Mutating a minibinder against the CheA HPt domain

Target, the HPt domain of chemotaxis protein CheA from Listeria innocua serovar 6a: MTTNMLDLFIEEASEHLQALNDNLLQLEKDPTNGQLVSEIFRSAHTFKGMSATMGFQQVADLTHAMENVLDEVRNNRLAVTEHLVDIIFTCTSHLETMVSDI

Starting minibinder, 86 residues: MSMSLEEAEKKLKEKYPDFSVEKFKKLSPEEIAYQLKQFLVDFLKEAREVEAKGDEKEIEEFFAERDEIAYAKKVIMEEILKEKKQ

The predicted pose of the binder on its target:
């Protein structure tokens, strides 16, 4: 039985992107929940590291920018709005498309 | 609040006069990721500058305008993702 490193990346990356989506939906309903923001940040951080390791630089760069926004929210320097959550959703959806095309 | 694709394009052209949905559709997935990245970078920089000034009315107006632009970008991205094929 043969394990493909790219297939493992796609499977694990998809799990982190799914976690991002699920937690973003919850954050919409509970925008002051710092635990949700921290979980979203950690998922983005892990996904960025995986993407950079695999050499997917544009994926890693977008995720890094998402991390920076989420870090401001986590540190209470930026408020969660519906449209902030929507743009992060849009970025996550585009990342899913890019991963699925690998 | 719902926005048509034509309204979204018009809204983005107010800030980015050379923008068009037709040109955006021709971008590769990597080029789109770069554009989304630049949007987030610019948003965060502008938000910090406006907050540093401390004028509550300007802060409120800034986020209202940027929320509309972010929503317009979302509408366009959703339409493009829907139209893309393998």
């Amino acid at each position: 039985m043969t394990t493909n490193m790219l297939d493992l990346f796609i499977e694990e990356a998809s799990e982190h992107l799914q976690a991002l989506n699920d937690n973003l939906l919850q954050l919409e309903k509970d925008p002051t929940n710092g635990q949700l923001v921290s979980e979203i940040f950690r998922s983005a951080h892990t996904f960025k590291g995986m993407s950079a390791t695999m050499g997917f630089q544009q994926v890693a760069d977008l995720t890094h920018a998402m991390e920076n926004v989420l870090d401001e929210v986590r540190n209470n320097r930026l408020a969660v709005t519906e449209h902030l959550v929507d743009i992060i959703f849009t970025c996550t959806s585009h990342l899913e498309t890019m991963v699925s095309d690998i | 609040m719902s926005m048509s694709l034509e309204e979204a394009e018009k809204k983005l052209k107010e800030k980015y006069p050379d923008f068009s949905v037709e040109k955006f559709k021709k971008l590769s997935p990597e080029e789109i990721a770069y554009q989304l990245k630049q949007f987030l970078v610019d948003f965060l920089k502008e938000a910090r500058e406006v907050e540093a000034k401390g004028d509550e009315k300007e802060i409120e107006e800034f986020f209202a305008e940027r929320d509309e632009i972010a929503y317009a970008k979302k509408v366009i991205m959703e339409e493009i993702l829907k139209e893309k094929k393998q």

The site is a helical face of the target with a nonpolar middle that includes L62, A65, M66, V69, I87 and C91. Target L78 and L84 extend it at one end, beside H83 and D86, while H94 and M98 lie at the other. Binder helix 3 runs along this face, setting L36, F39, L40 and F43 against the nonpolar surface. Binder helix 4 follows the edge from target H83 to T97, where binder K74 forms a salt bridge with target D86.

Every structure and binding outcome here comes from computation, and none from experiment. Each step mutates the parent sequence, meaning the best design so far.

Step 1. The binder takes P to Q at position 29, V to F at position 41 and M to V at position 77. The variant ranks far lower, and the parent sequence stays. In the parent, P29 makes a backbone hydrogen bond to target H94 and rests on M98, V41 only grazes target A65, and M77 lies across target T90 and H94. The variant cannot be placed reliably on the target, so its contacts are unknown. A short, branched valine may fail to cover the surface that methionine reaches, but any of the mutations could be responsible.

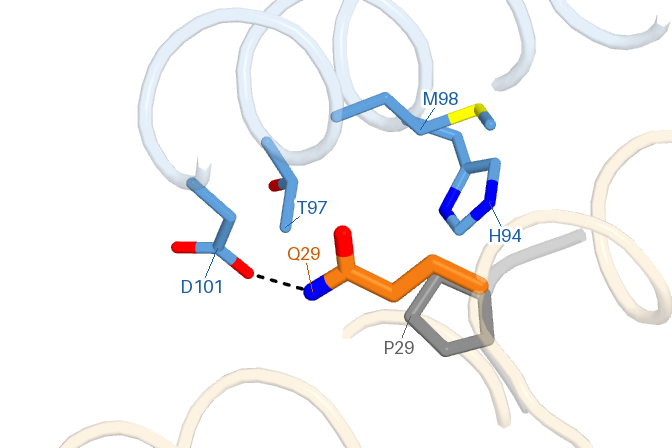
P to Q at binder position 29, with the old side chain in gray, the new one in orange and target H94, T97, M98 and D101 in blue. Only one of the repeated predictions is pictured each time, with dashes for its possible hydrogen bonds; the text goes by what most predictions agree on, which may be fewer bonds.

Step 2. The mutations are E to K at position 30, L to M at position 36 and V to F at position 41, all in helix 3. This set underperforms heavily in silico and is dropped. Parent E30 touches target Q58 and M98, and L36 nestles among target L62, C91 and H94. Again the model finds no trustworthy arrangement of the complex. F41 is shared with step 1, which suggests that a bulky ring fits poorly near target A65, although it is never tested alone.

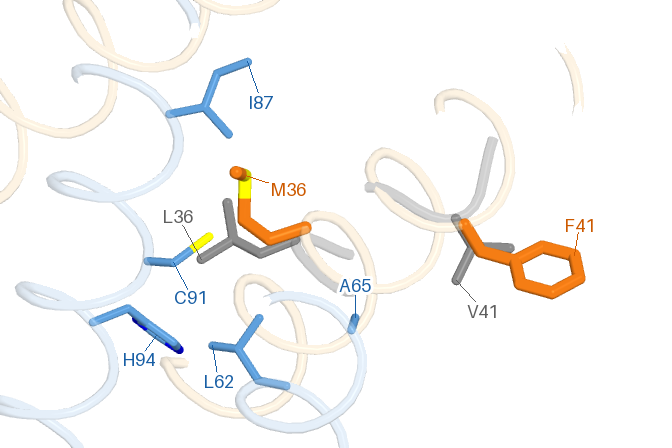
L to M at binder position 36 and V to F at position 41, with target L62, A65, I87, C91 and H94.

Step 3. Helix 3 takes K to S at position 37. It comes out behind in the prediction, so lysine stays. K37 lies against target D61 and L62, whereas serine reaches only L62. New contacts elsewhere, including binder A33 with target L62 and binder L44 with target V69, do not compensate. The long lysine probably helps by covering the rim of the site and bringing positive charge near acidic D61.

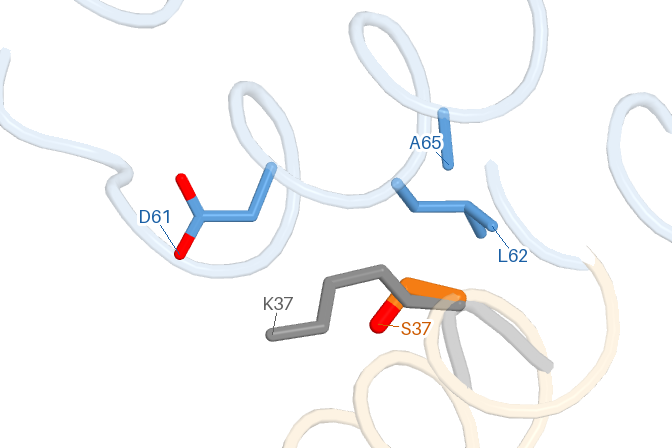
K to S at binder position 37, with target D61, L62 and A65.

Step 4. The mutation is R to F at position 66, in helix 4. It outperforms the parent sequence in silico by a wide margin and replaces it. Arginine has no consistent partner on the target, but phenylalanine settles against target L84, and binder L44 also picks up target V69. The likely reason is that an aromatic ring buries nonpolar surface that a flexible, charged side chain leaves uncovered.

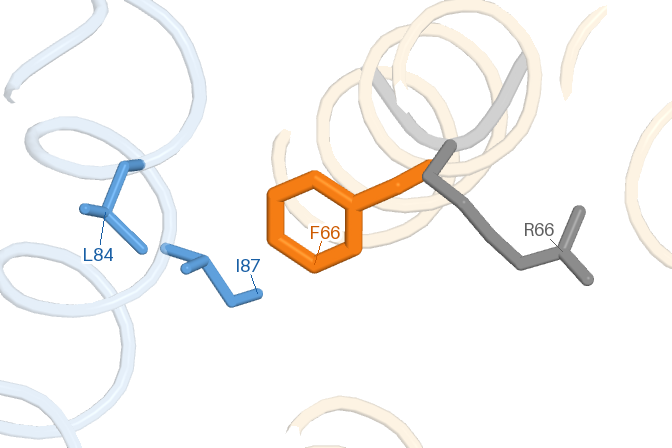
R to F at binder position 66, with target L84 and I87.

Step 5. This variant combines P to T at position 29, F to I at position 66 and K to R at position 74. It ranks lower and is set aside. T29 keeps the backbone hydrogen bond to target H94 but loses M98, and R74 keeps the salt bridge to target D86 with less packing. I66 gives up target L84 and merely brushes H83 and I87. Isoleucine may be too short to replace the ring, which would agree with step 4, but the other mutations and several shifted contacts cloud the cause.

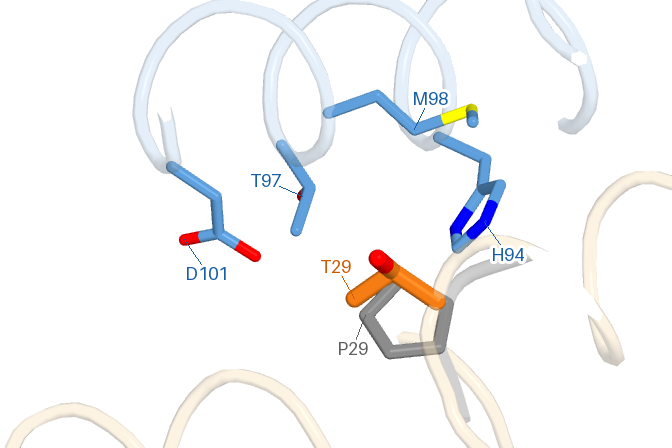
P to T at binder position 29, with target H94, T97, M98 and D101.

Step 6. Helix 4 takes Y to L at position 71. The change is computed to be slightly favorable and joins F66 in the parent sequence. Both side chains lean on target H83, so the contacts do not explain the gain. Leucine's greater tendency to form helices is one possible contribution.

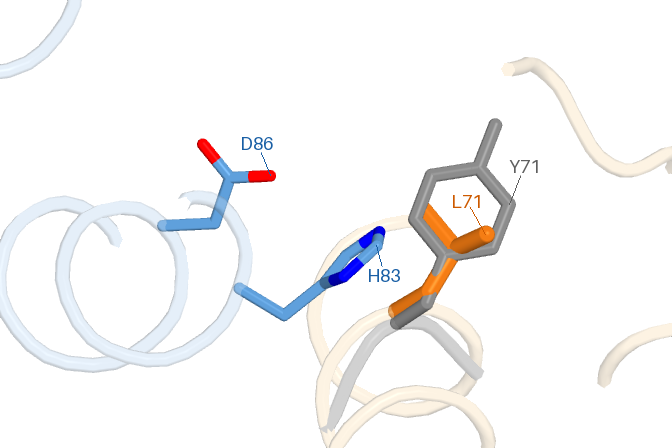
Y to L at binder position 71, with target H83 and D86.

Step 7. The mutations are P to N at position 29, E to D at position 30 and F to Y at position 63. The prediction is about level, and the parent sequence stands. N29 retains the backbone hydrogen bond to target H94 and adds a hydrogen bond to D101, while Y63 touches target T81 as well as L78. However, positions 29 and 30 both let go of target M98. The gains and losses may cancel, and an exposed hydrogen bond often adds little because water competes for it.

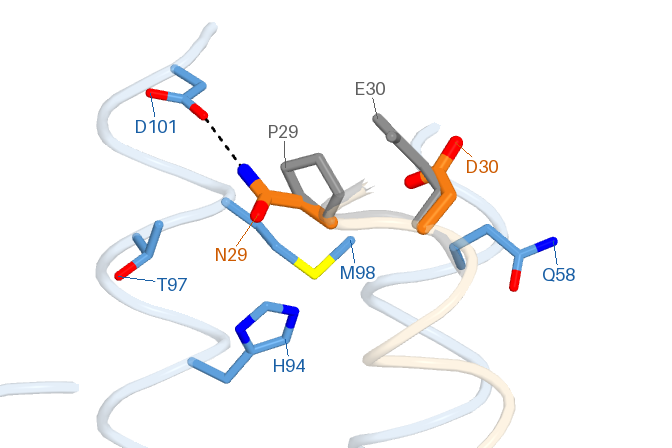
P to N at binder position 29 and E to D at position 30, with target Q58, H94, T97, M98 and D101.

Step 8. The binder takes E to D at position 30, A to N at position 47 and F to Y at position 63. It ranks about the same, and nothing is carried forward. The shorter D30 keeps target Q58 but not M98. Alanine 47 has no regular contact, and asparagine only skims target R77 and L78. Y63 sits on target L78 as phenylalanine does. Such small changes at the margins are consistent with the flat result.

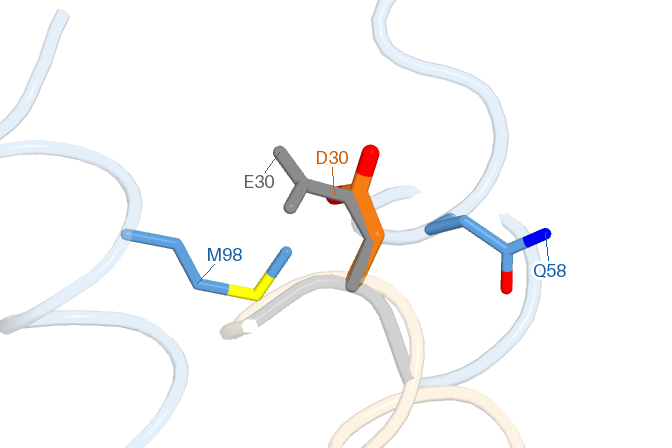
E to D at binder position 30, with target Q58 and M98.

Step 9. This variant carries P to N at position 29, F to Y at position 63 and D to S at position 67. It roughly ties in silico and is not kept. N29 again bonds to target D101, Y63 has only a faint touch on target L78, and S67 rests on target H83 as aspartate does. Binder R48 also comes close to target R77, pairing two positive charges. That repulsion might offset the new bond, though the effects cannot be separated.

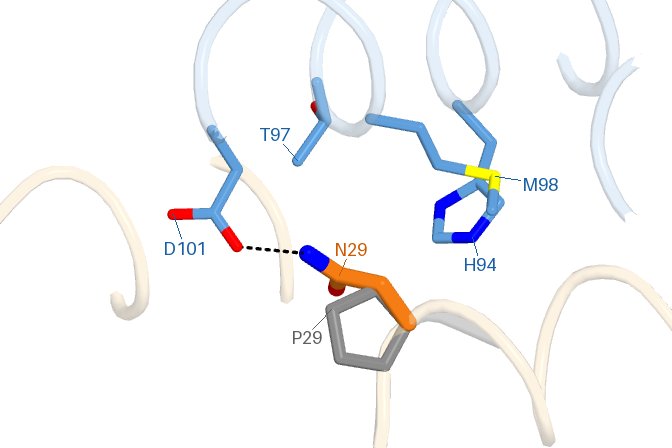
P to N at binder position 29, with target H94, T97, M98 and D101.

Step 10. The mutation is D to S at position 67, by itself. It is computed to be unfavorable, leaving the parent sequence unchanged. Serine stays on target H83 and adds a hydrogen bond to D86, but packing shifts elsewhere. Although some contacts form, binder F66 loses target L84, L40 loses target V69 and E30 loses target M98. In this sequence, the disturbed packing plausibly costs more than the new contacts supply.

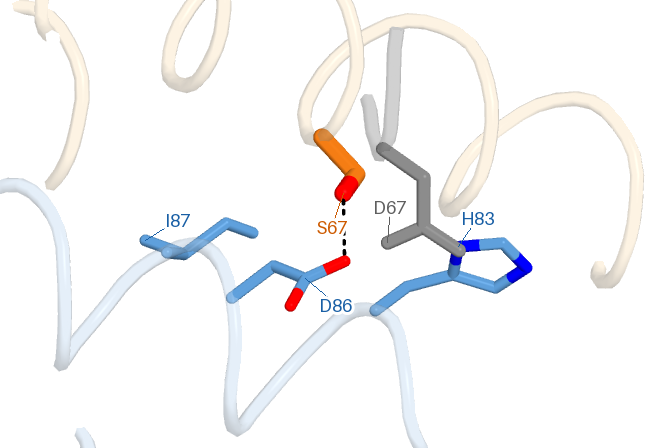
D to S at binder position 67, with the old binder overlaid on the new pose and target H83, D86 and I87 shown.

Step 11. The mutations are A to N at position 47, D to S at position 67 and K to M at position 73. Together they come out slightly ahead in the prediction, and all enter the parent sequence. N47 lightly brushes target R77 and L78, and S67 remains against target H83 while binder L71 loosens from it. M73 takes over lysine's contact with target I87, and an uncharged side chain may suit that nonpolar partner better. Comparison with step 10 suggests that N47 and M73 jointly outweigh the serine's cost, without showing which matters more.

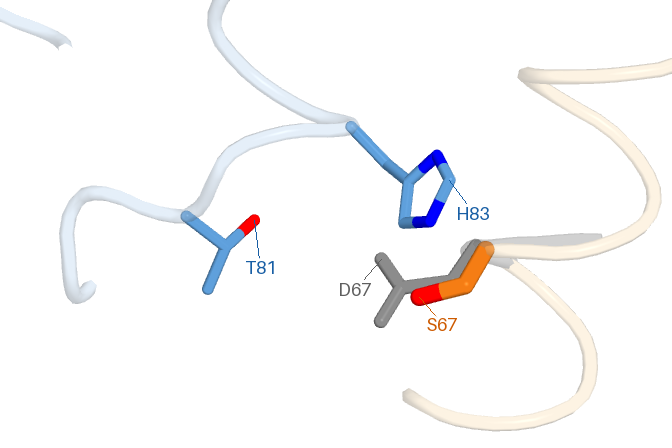
D to S at binder position 67, with target T81 and H83.

Step 12. The binder takes E to D at position 30, F to Y at position 63 and L to D at position 71. The variant ranks slightly higher and becomes the parent sequence. D30 holds target Q58 while releasing M98, and Y63 stays on target L78. Where L71 hardly reaches target H83, D71 forms a hydrogen bond to it, though it also sits near the like charge of target D86. The bond is a plausible source of the gain, since D30 and Y63 appear in the level results of steps 7 and 8, but no variant isolates it.

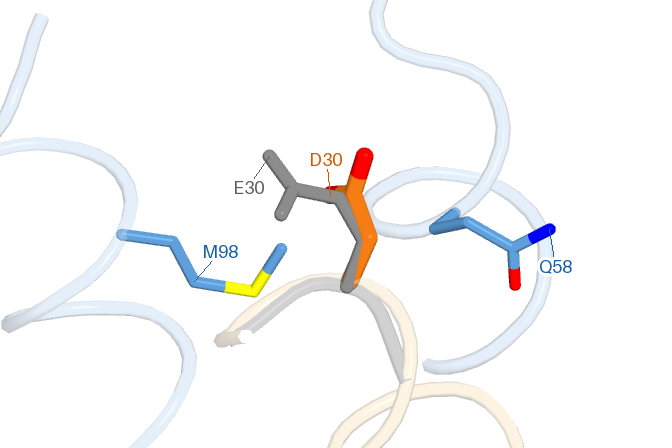
E to D at binder position 30, with target Q58 and M98.

Step 13. Helix 4 takes L to K at position 81. The computed ranking hardly moves, so leucine stays. L81 is only just in contact with target T97, whereas lysine makes a hydrogen bond to target S93. Meanwhile binder F43 loses target L84. A peripheral polar bond may be worth little here, or the lost packing may balance it.

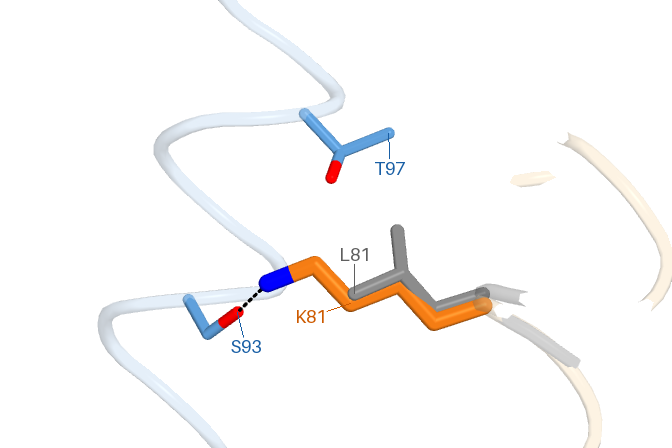
L to K at binder position 81, with target S93 and T97.

Step 14. The mutation is L to W at position 40, in helix 3. It comes out far behind in the prediction and is discarded. Leucine fits among target A65, M66, V69 and C91. Tryptophan keeps those partners and extends to target L84, I87 and I88, but binder F43 and F66 both lose L84, and F66 also loses target H83. The large ring appears to crowd its neighbors off the target, so more contact at one position can come at the expense of the whole interface.

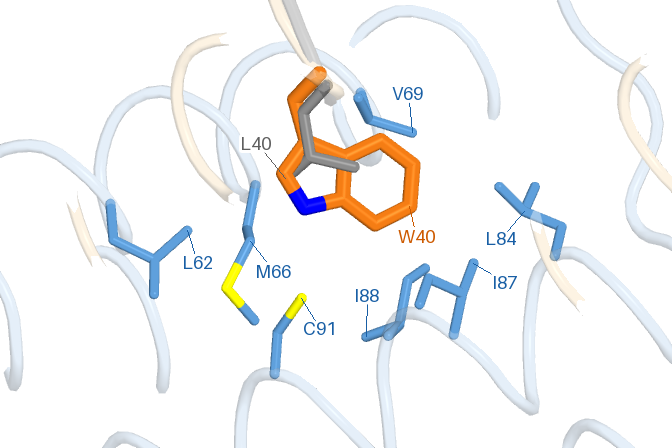
L to W at binder position 40, with target L62, M66, V69, L84, I87, I88 and C91.

The best design overall is the one from step 12: MSMSLEEAEKKLKEKYPDFSVEKFKKLSPDEIAYQLKQFLVDFLKENREVEAKGDEKEIEEFYAEFSEIADAMKVIMEEILKEKKQ

It differs from the start in having D30, N47, Y63, F66, S67, D71 and M73. It ranks far higher in silico, and its interface is modelled with confidence. The only large gain comes from R to F at position 66.

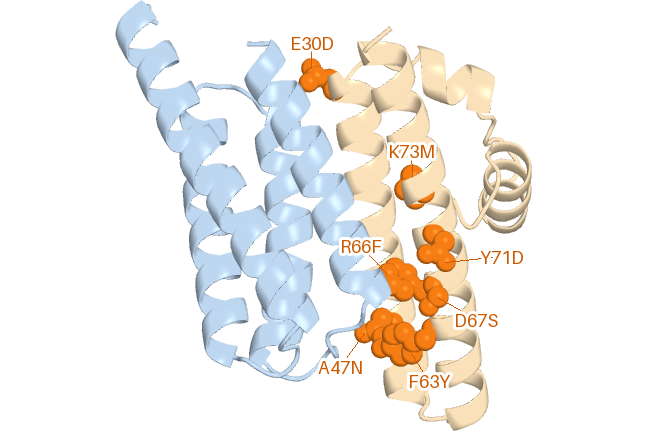
The whole final complex, with the target in pale blue, the binder in pale orange and the side chains that differ from the start as orange spheres.

For this target, the predictions favor two helices that cover the nonpolar face with closely fitting hydrophobic side chains. On helix 3, binder L36 sits among target L62, C91 and H94, and L40 fills the center, where leucine is much preferred to tryptophan. Aromatic residues cover one end: binder F39 on target I87, F43 on L78 and L84, Y63 on L78, and F66 on H83 and L84. The ring at position 66 has the clearest support from a single mutation. Binder M73 and M77 continue the packing over target I87, T90 and H94.

Around the rim, the favored design keeps a long lysine at position 37 beside target D61 and a backbone hydrogen bond from position 29 to target H94. Binder K74 and K84 form salt bridges with target D86 and D101, respectively. Binder S67 and D71 hydrogen-bond to target H83, although each is part of a gain only in combination, and the serine alone ranks lower.

The predictions argue against tryptophan at position 40, serine at position 37 and, less certainly, a bulky ring at position 41 or isoleucine at position 66. Extra hydrogen bonds at the edge bring little computed benefit, and every variant that is seen to pull position 66 away from target L84 falls behind its parent.